# Editing a minibinder against MinC

The target was the septum site-determining protein MinC from Helicobacter bizzozeronii.

Target sequence: MSRIGKRVINIPNGVQIFERNIRSGEEIDSAFSLVFLGNINHGAKIYSDQNISIYGRCEGIIICMGVCMIIRNVHSSHIAFQGVVLDPTQLARINENTKLKLITKNDDMITIKDIL

Starting binder sequence: MTVREVIESLSEERKQEVQRRFGRAFREYARRVGGSVPPPFEFDFDNLERLHEQIEELARSPEISEESKREIKRLFLRAVFRVWASQ

Predicted structure:
């Protein structure tokens, strides 16, 4: 008797969701988009081939190769998006208020927009 | 900071680590796609600055599919930034 399970073989749901804080020293390296509902503590290192969304406080290193990032506030100078390390002016723009920001890159320019 | 500035900021030891990481990633990619990786150039896996120039040359090559250009560039950038983040 053979088991039939046409299930989830090549379904790219594409998202991993973390409903917790990411601890100092934790390293996450993923091929999927990542969603962080908690805080990213100092000393954490997050890499994704896809999008990264952070709803908590971010104190860690973020490397995002996706098409966008969503970040509220960032207290780390090590944020890289699509091969560009964000500079102090861009970090200040992200931190000018407590709204969520959508970060994209158009025509080799990083764009930061409030999205509430 | 641009990729070039990131590369310039790395010690020689870290540059060599990028070279090793990209070399491994590229060989794995080439094997997966059947070994037909485009010339016209063979990557210099012993010189990170030259590798970066070759990635830029690859981007301008008309013989190479856009999919291959994107994936090879992704493998290179991943190697650079993974090493950069390890400090």
């Amino acid at each position: 008797m053979s088991r039939i399970g046409k299930r989830v073989i090549n379904i790219p749901n594409g998202v991993q969701i973390f409903e917790r804080n990411i601890r100092s020293g934790e390293e996450i390296d993923s091929a999927f988009s990542l969603v962080f509902l908690g805080n990213i503590n100092h000393g954490a290192k997050i890499y994704s081939d896809q999008n990264i969304s952070i709803y908590g406080r971010c104190e860690g290193i973020i490397i995002c190769m996706g098409v966008c990032m969503i970040i509220r506030n960032v207290h780390s100078s090590h944020i890289a998006f699509q091969g560009v390390v964000l500079d102090p002016t861009q970090l200040a723009r992200i931190n000018e208020n407590t709204k969520l920001k959508l970060i994209t890159k158009n025509d080799d320019m990083i764009t930061i927009k409030d999205i509430l | 900071m641009t990729v070039r500035e990131v590369i310039e900021s790395l010690s020689e030891e870290r540059k060599q680590e990028v070279q090793r990481r990209f070399g491994r990633a590229f060989r794995e990619y080439a094997r997966r796609v059947g070994g037909s990786v485009p010339p016209p150039f063979e990557f210099d896996f012993d010189n990170l600055e030259r590798l970066h120039e070759q990635i830029e040359e690859l981007a301008r090559s008309p013989e190479i599919s856009e999919e291959s250009k994107r994936e090879i560039k992704r493998l290179f950038l991943r190697a650079v930034f993974r090493v950069w983040a390890s400090q």

Nothing here was measured: all structures and effects on binding are computational predictions.

## 1. S68D

The starting design was the first template, the running best against which a variant was compared. Its S68, in helix 4, had no stable contact with the target. Aspartate there was expected to make little difference, so the template stayed.

In a shifted pose, D68 lay against target I4 and formed a salt bridge with R7, while binder E67 reached target I9. Binder A85 lost its backbone hydrogen bond to target K45, which may have offset these gains.

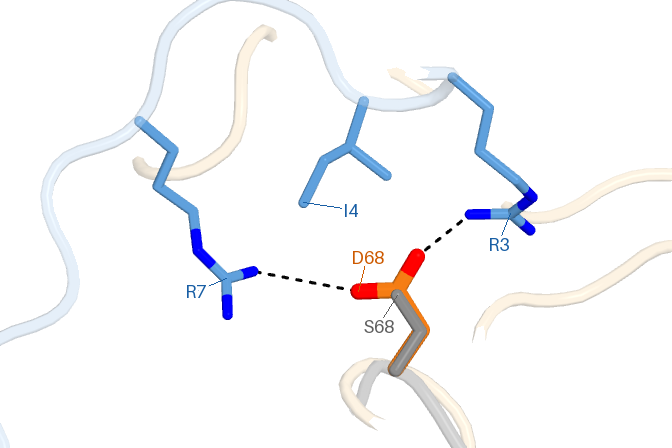
S68D near target R3, I4 and R7, with the old binder laid onto the new pose (old side chain gray, new orange, target residues blue). Here and below, any dashes link polar atoms that lie close in one sampled model; the text counts only contacts that most of the models share.

## 2. A30V

Binder A30, in helix 2, made no lasting target contact. Valine was expected neither to help nor to hurt, and was not kept. It also stayed out of the interface, probably explaining the indifference, although binder A85 again lost its bond to target K45.

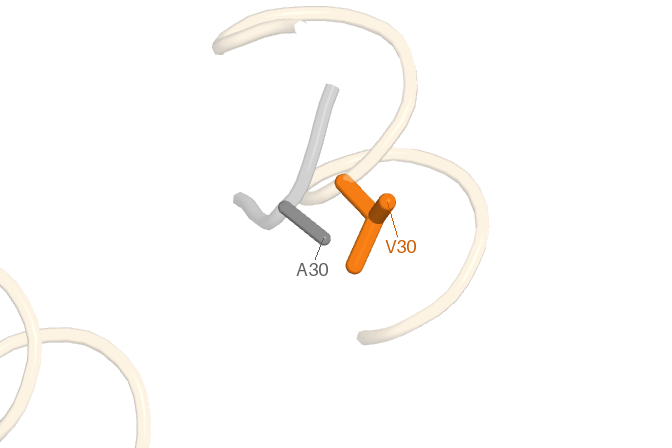
A30V, with no target residue close enough to draw.

## 3. A85V and Q87Y

Near the binder's C-terminus, A85 hydrogen-bonded through its backbone to target K45, and Q87 grazed target H78. This pair of edits was expected to hurt and was dropped.

V85 kept the bond and added packing against target I61 and I63, while Y87 brushed K45. The extra contacts did not explain the setback, and neither edit could be blamed separately.

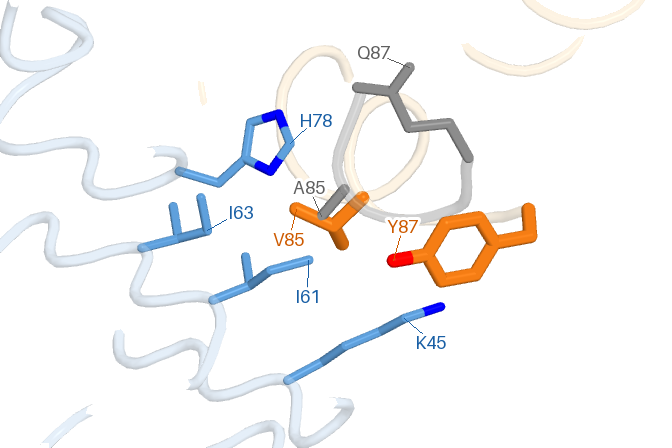
A85V and Q87Y with target K45, I61, I63 and H78.

## 4. Q87T

Here only the binder's terminal Q87, which skimmed target H78, was changed. Predicted binding hardly moved, and the template stood. T87 held no steady contact, suggesting that the glutamine's light touch contributed little.

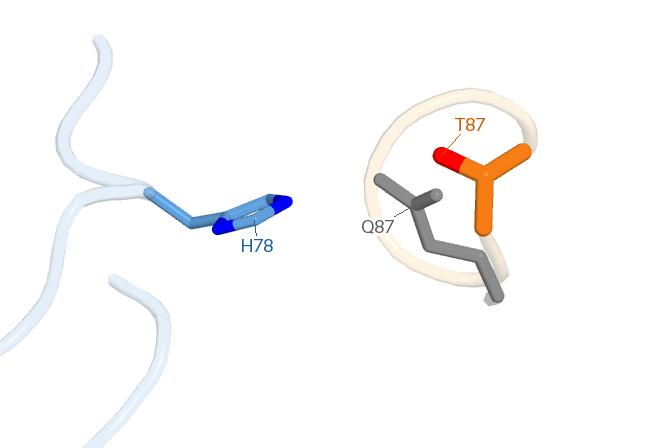
Q87T beside target H78.

## 5. R74K and F81K

In binder helix 4, R74 formed a salt bridge with target D49, and F81 rested on target I63, M65, A80 and G83. The two lysines were expected to hurt badly and were discarded.

The variant could not be placed on the target with confidence. K74 preserved a positive charge, whereas K81 brought one to a nonpolar patch, making it the likelier culprit, though this pairing could not establish that.

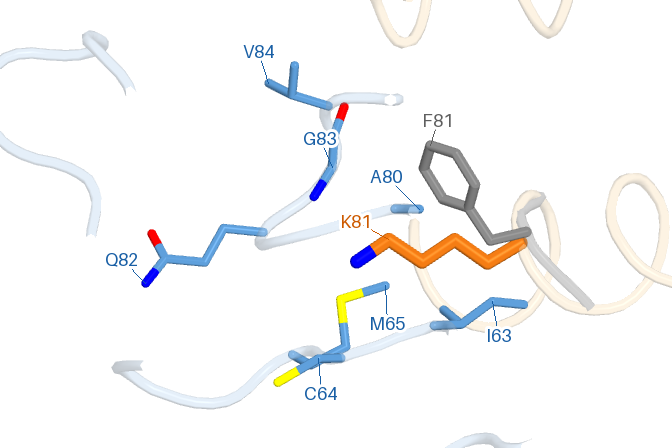
F81K, laid onto the earlier design's pose, with target I63, M65, A80 and G83 among the residues drawn.

## 6. F81E

Glutamate alone replaced binder F81, the ring covering target I63, M65, A80 and G83. A large loss of binding was predicted, and phenylalanine stayed.

Again no reliable pose emerged, showing that one edit here sufficed to disrupt the modelled complex. Burying a carboxylate against nonpolar groups strips away its water without supplying a partner, a cost that plausibly applied to lysine too.

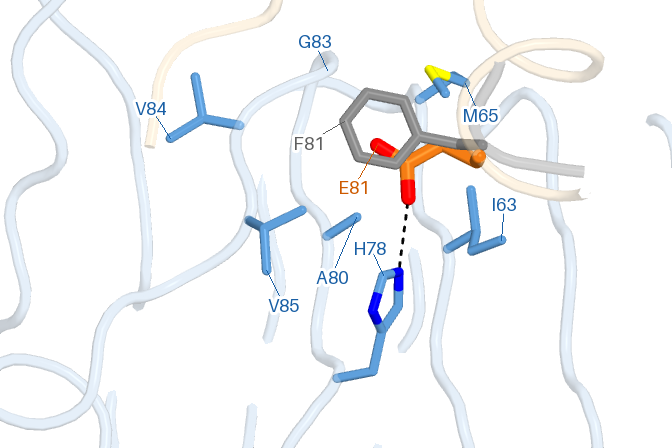
F81E with target residues including I63, M65, A80 and G83.

## 7. R78H and W84F

Binder R78 paired with target D29 and leaned on Y47, while binder W84, further along helix 4, packed against target H78 and V85. Together the edits were expected to hurt severely, so neither was kept.

The binding pose became uncertain. Histidine is shorter than arginine and mostly neutral, and phenylalanine offers less surface than tryptophan, so either could have weakened the interface.

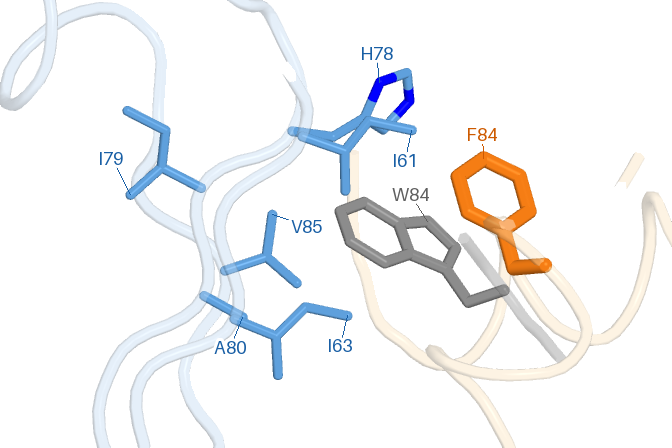
W84F with target residues including I63, H78, A80 and V85.

## 8. V3T

V3, in binder helix 1, sat against target G83. Threonine was expected to help, and this variant became the template.

T3 made two hydrogen bonds to the G83 backbone, one from its own backbone, and binder L77 gained packing against target M65. Threonine resembles valine in shape but carries a hydroxyl, which may have suited the accessible backbone of a glycine.

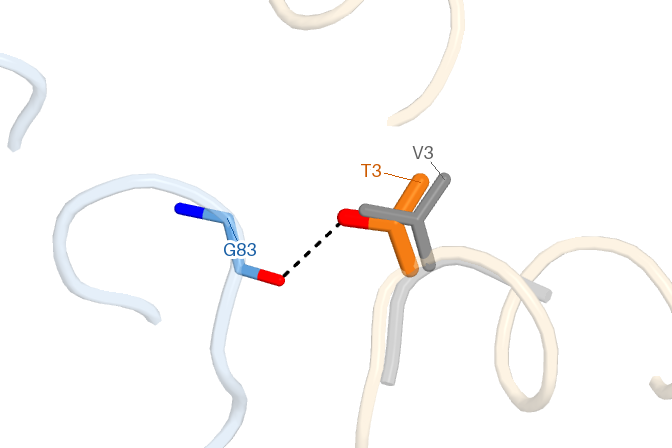
V3T beside target G83.

## 9. M1I

The binder's N-terminal M1 packed against target V85 and shared a backbone hydrogen bond with it. With isoleucine, the edit was expected to hurt, so methionine remained. I1 retained both interactions, leaving the decline unexplained by the contacts.

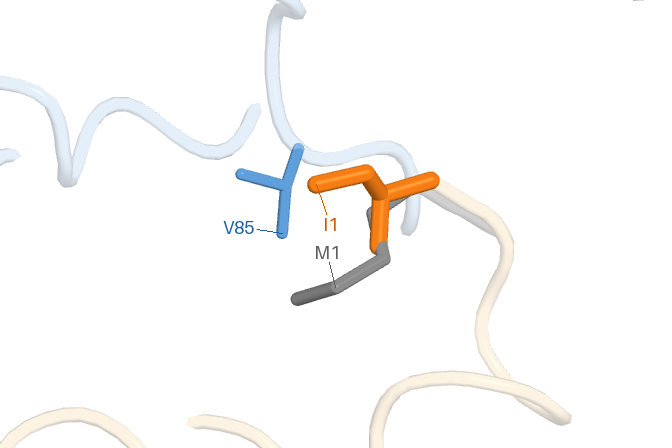
M1I beside target V85.

## 10. L77F and F81L

These edits exchanged two residues a turn apart in binder helix 4: L77, on target M65, and F81, on target I63, M65, A80 and G83. The swap was expected to hurt greatly and was set aside.

F77 still reached M65, but L81 did not, and the pose shifted. Binder M1 and W84 lost packing against target V85 and I63, respectively, and binder T3 lost its backbone-to-backbone bond with G83. Nonpolar character alone seemed insufficient, with shape probably mattering at one or both positions.

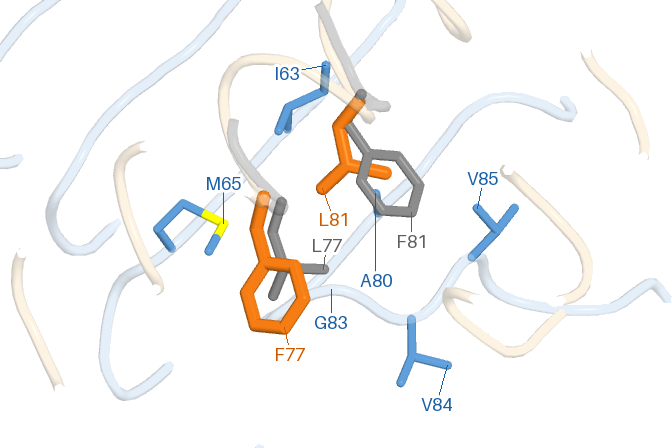
F81L and L77F with target I63, M65, A80, G83, V84 and V85.

## 11. T3L and S86D

Binder T3 held two hydrogen bonds to target G83, and S86, at the end of helix 4, only brushed target K45. The combination was expected to help, and both edits entered the template.

D86 formed a salt bridge with K45. L3 gave up the hydrogen bonds and scarcely met G83, and binder M1 stopped packing against target V85. The new charge pair was a plausible source of the gain, but neither edit was tested alone.

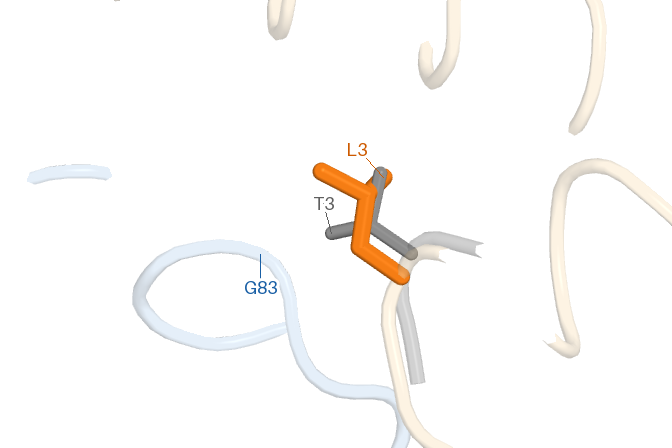
T3L beside target G83.

## 12. R82K

Binder R82, in helix 4, bridged to target E27 and D29 and lay against Y47. Shortening it to lysine was expected to help, giving a new template.

K82 kept the D29 salt bridge and the Y47 packing, so it still suited this acidic and aromatic site. However, it lost E27, which now lay near the like charge of binder D86. These contacts did not account for the improvement.

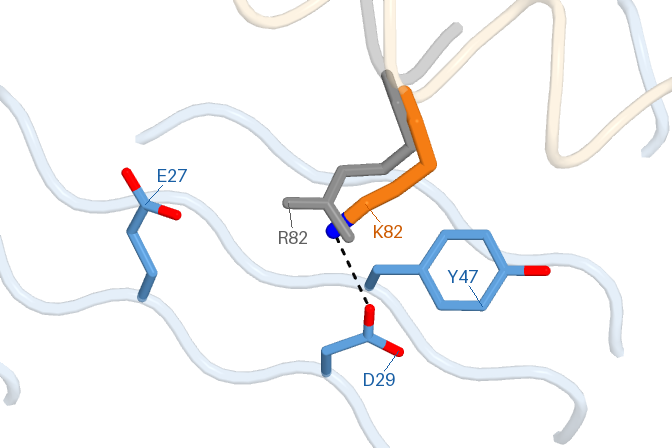
R82K with target E27, D29 and Y47.

## 13. M1R and F81W

Binder M1 had a backbone hydrogen bond to target V85, and binder F81 now covered target I63, M65, A80, G83 and V85. Predicted binding fell sharply with these two edits, and the template was retained.

R1 preserved the backbone bond, but W81 lost M65 and the pose moved. The larger ring may have fitted the patch poorly, although the arginine could also have contributed.

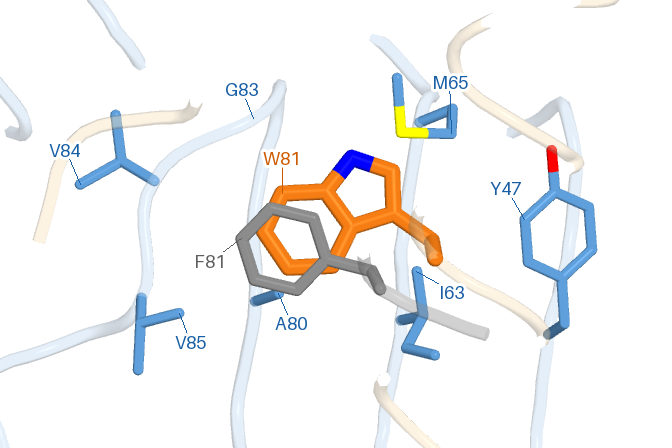
F81W with target residues including I63, M65, A80, G83 and V85.

## 14. L3N

Binder L3 made only glancing contact with target G83. Asparagine in its place was expected to hurt considerably and was not adopted.

N3 touched G83 just as lightly, and binder M1 regained its packing on target V85, so the contacts offered no explanation. Polarity alone was an unlikely cause, since threonine had improved on valine here.

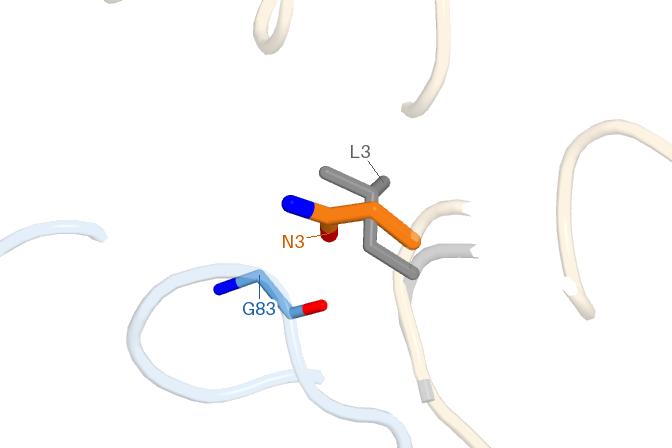
L3N beside target G83.

## 15. L3F and Y29R

Binder L3 grazed target G83, while Y29, in binder helix 2, had no consistent target contact. Changing both was expected to hurt a great deal, and the template held.

F3 barely reached G83, and R29 stayed off the target. Binder M1 recovered its packing on target V85, but binder L77 lost target M65. Either edit might have disturbed the binder's own packing.

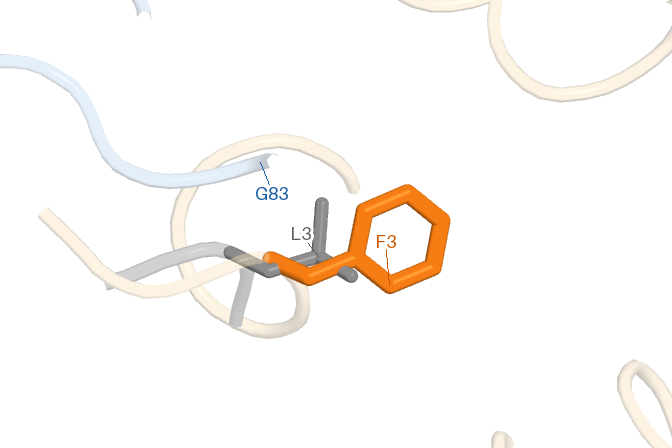
L3F beside target G83.

## 16. L3Q

Glutamine replaced binder L3 at the edge of target G83. This was expected to hurt, though less than asparagine, and leucine was kept.

Q3 packed against G83, and binder M1 against target V85. More contact evidently did not mean better predicted binding, so leucine's advantage may have lain within the binder.

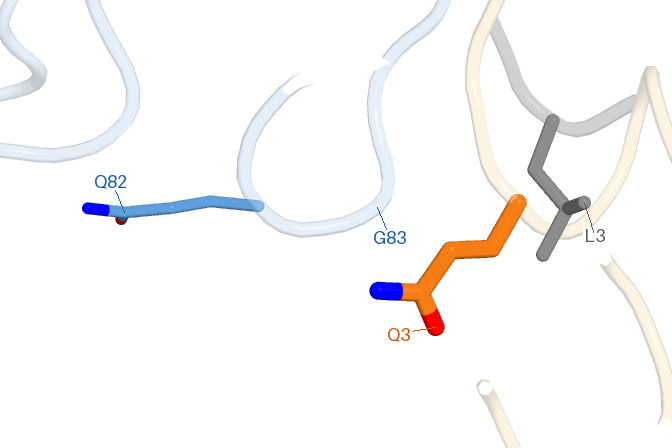
L3Q with target Q82 and G83.

## 17. E71Q

Binder E71, in helix 4, had no persistent partner on the target. Removing its charge was expected to leave binding about the same, and the template was unchanged. Q71 only skimmed target V8, consistent with a peripheral position.

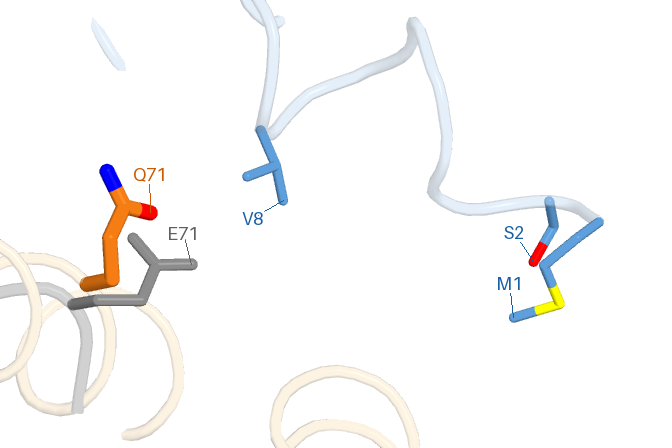
E71Q near target M1, S2 and V8.

## The final design and what MinC wants

The best design was variant 12, carrying V3L, R82K and S86D relative to the start. It had a confidently modelled interface and was expected to bind far better than the starting design.

Final binder sequence: MTLREVIESLSEERKQEVQRRFGRAFREYARRVGGSVPPPFEFDFDNLERLHEQIEELARSPEISEESKREIKRLFLRAVFKVWADQ

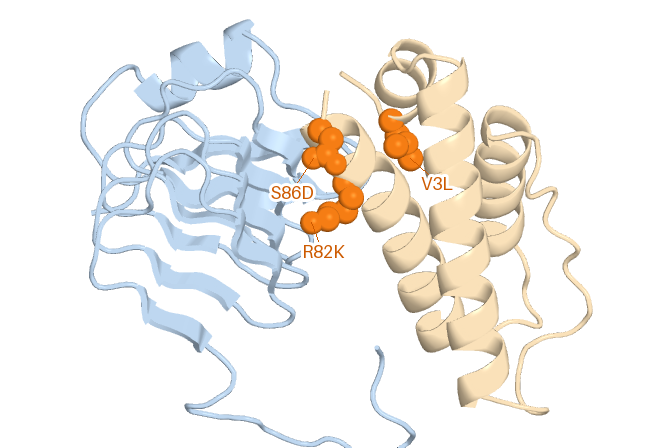
The final complex, with the target pale blue, the binder pale orange and side chains that differ from the start as orange spheres.

The predictions favored an interface carried by binder helix 4. At its center, phenylalanine at 81 covered target I63, M65, A80, G83 and V85, flanked by binder L77 on target M65 and G83, and binder W84 on target I63, H78, A80 and V85. Around this core they favored complementary charges: binder R74 opposite target D49, binder R78 and K82 against target D29 and Y47, and binder D86 opposite target K45.

Binder M1 and A85 added backbone hydrogen bonds to target V85 and K45, respectively. Methionine was preferred to isoleucine at binder position 1, and leucine to either amide at position 3, while single edits at 30, 68, 71 and 87 mattered little.

Above all, the predictions argued against charge at binder position 81. Leucine or tryptophan there, and the loss of binder R78 and W84, also fared very poorly, though only in paired edits.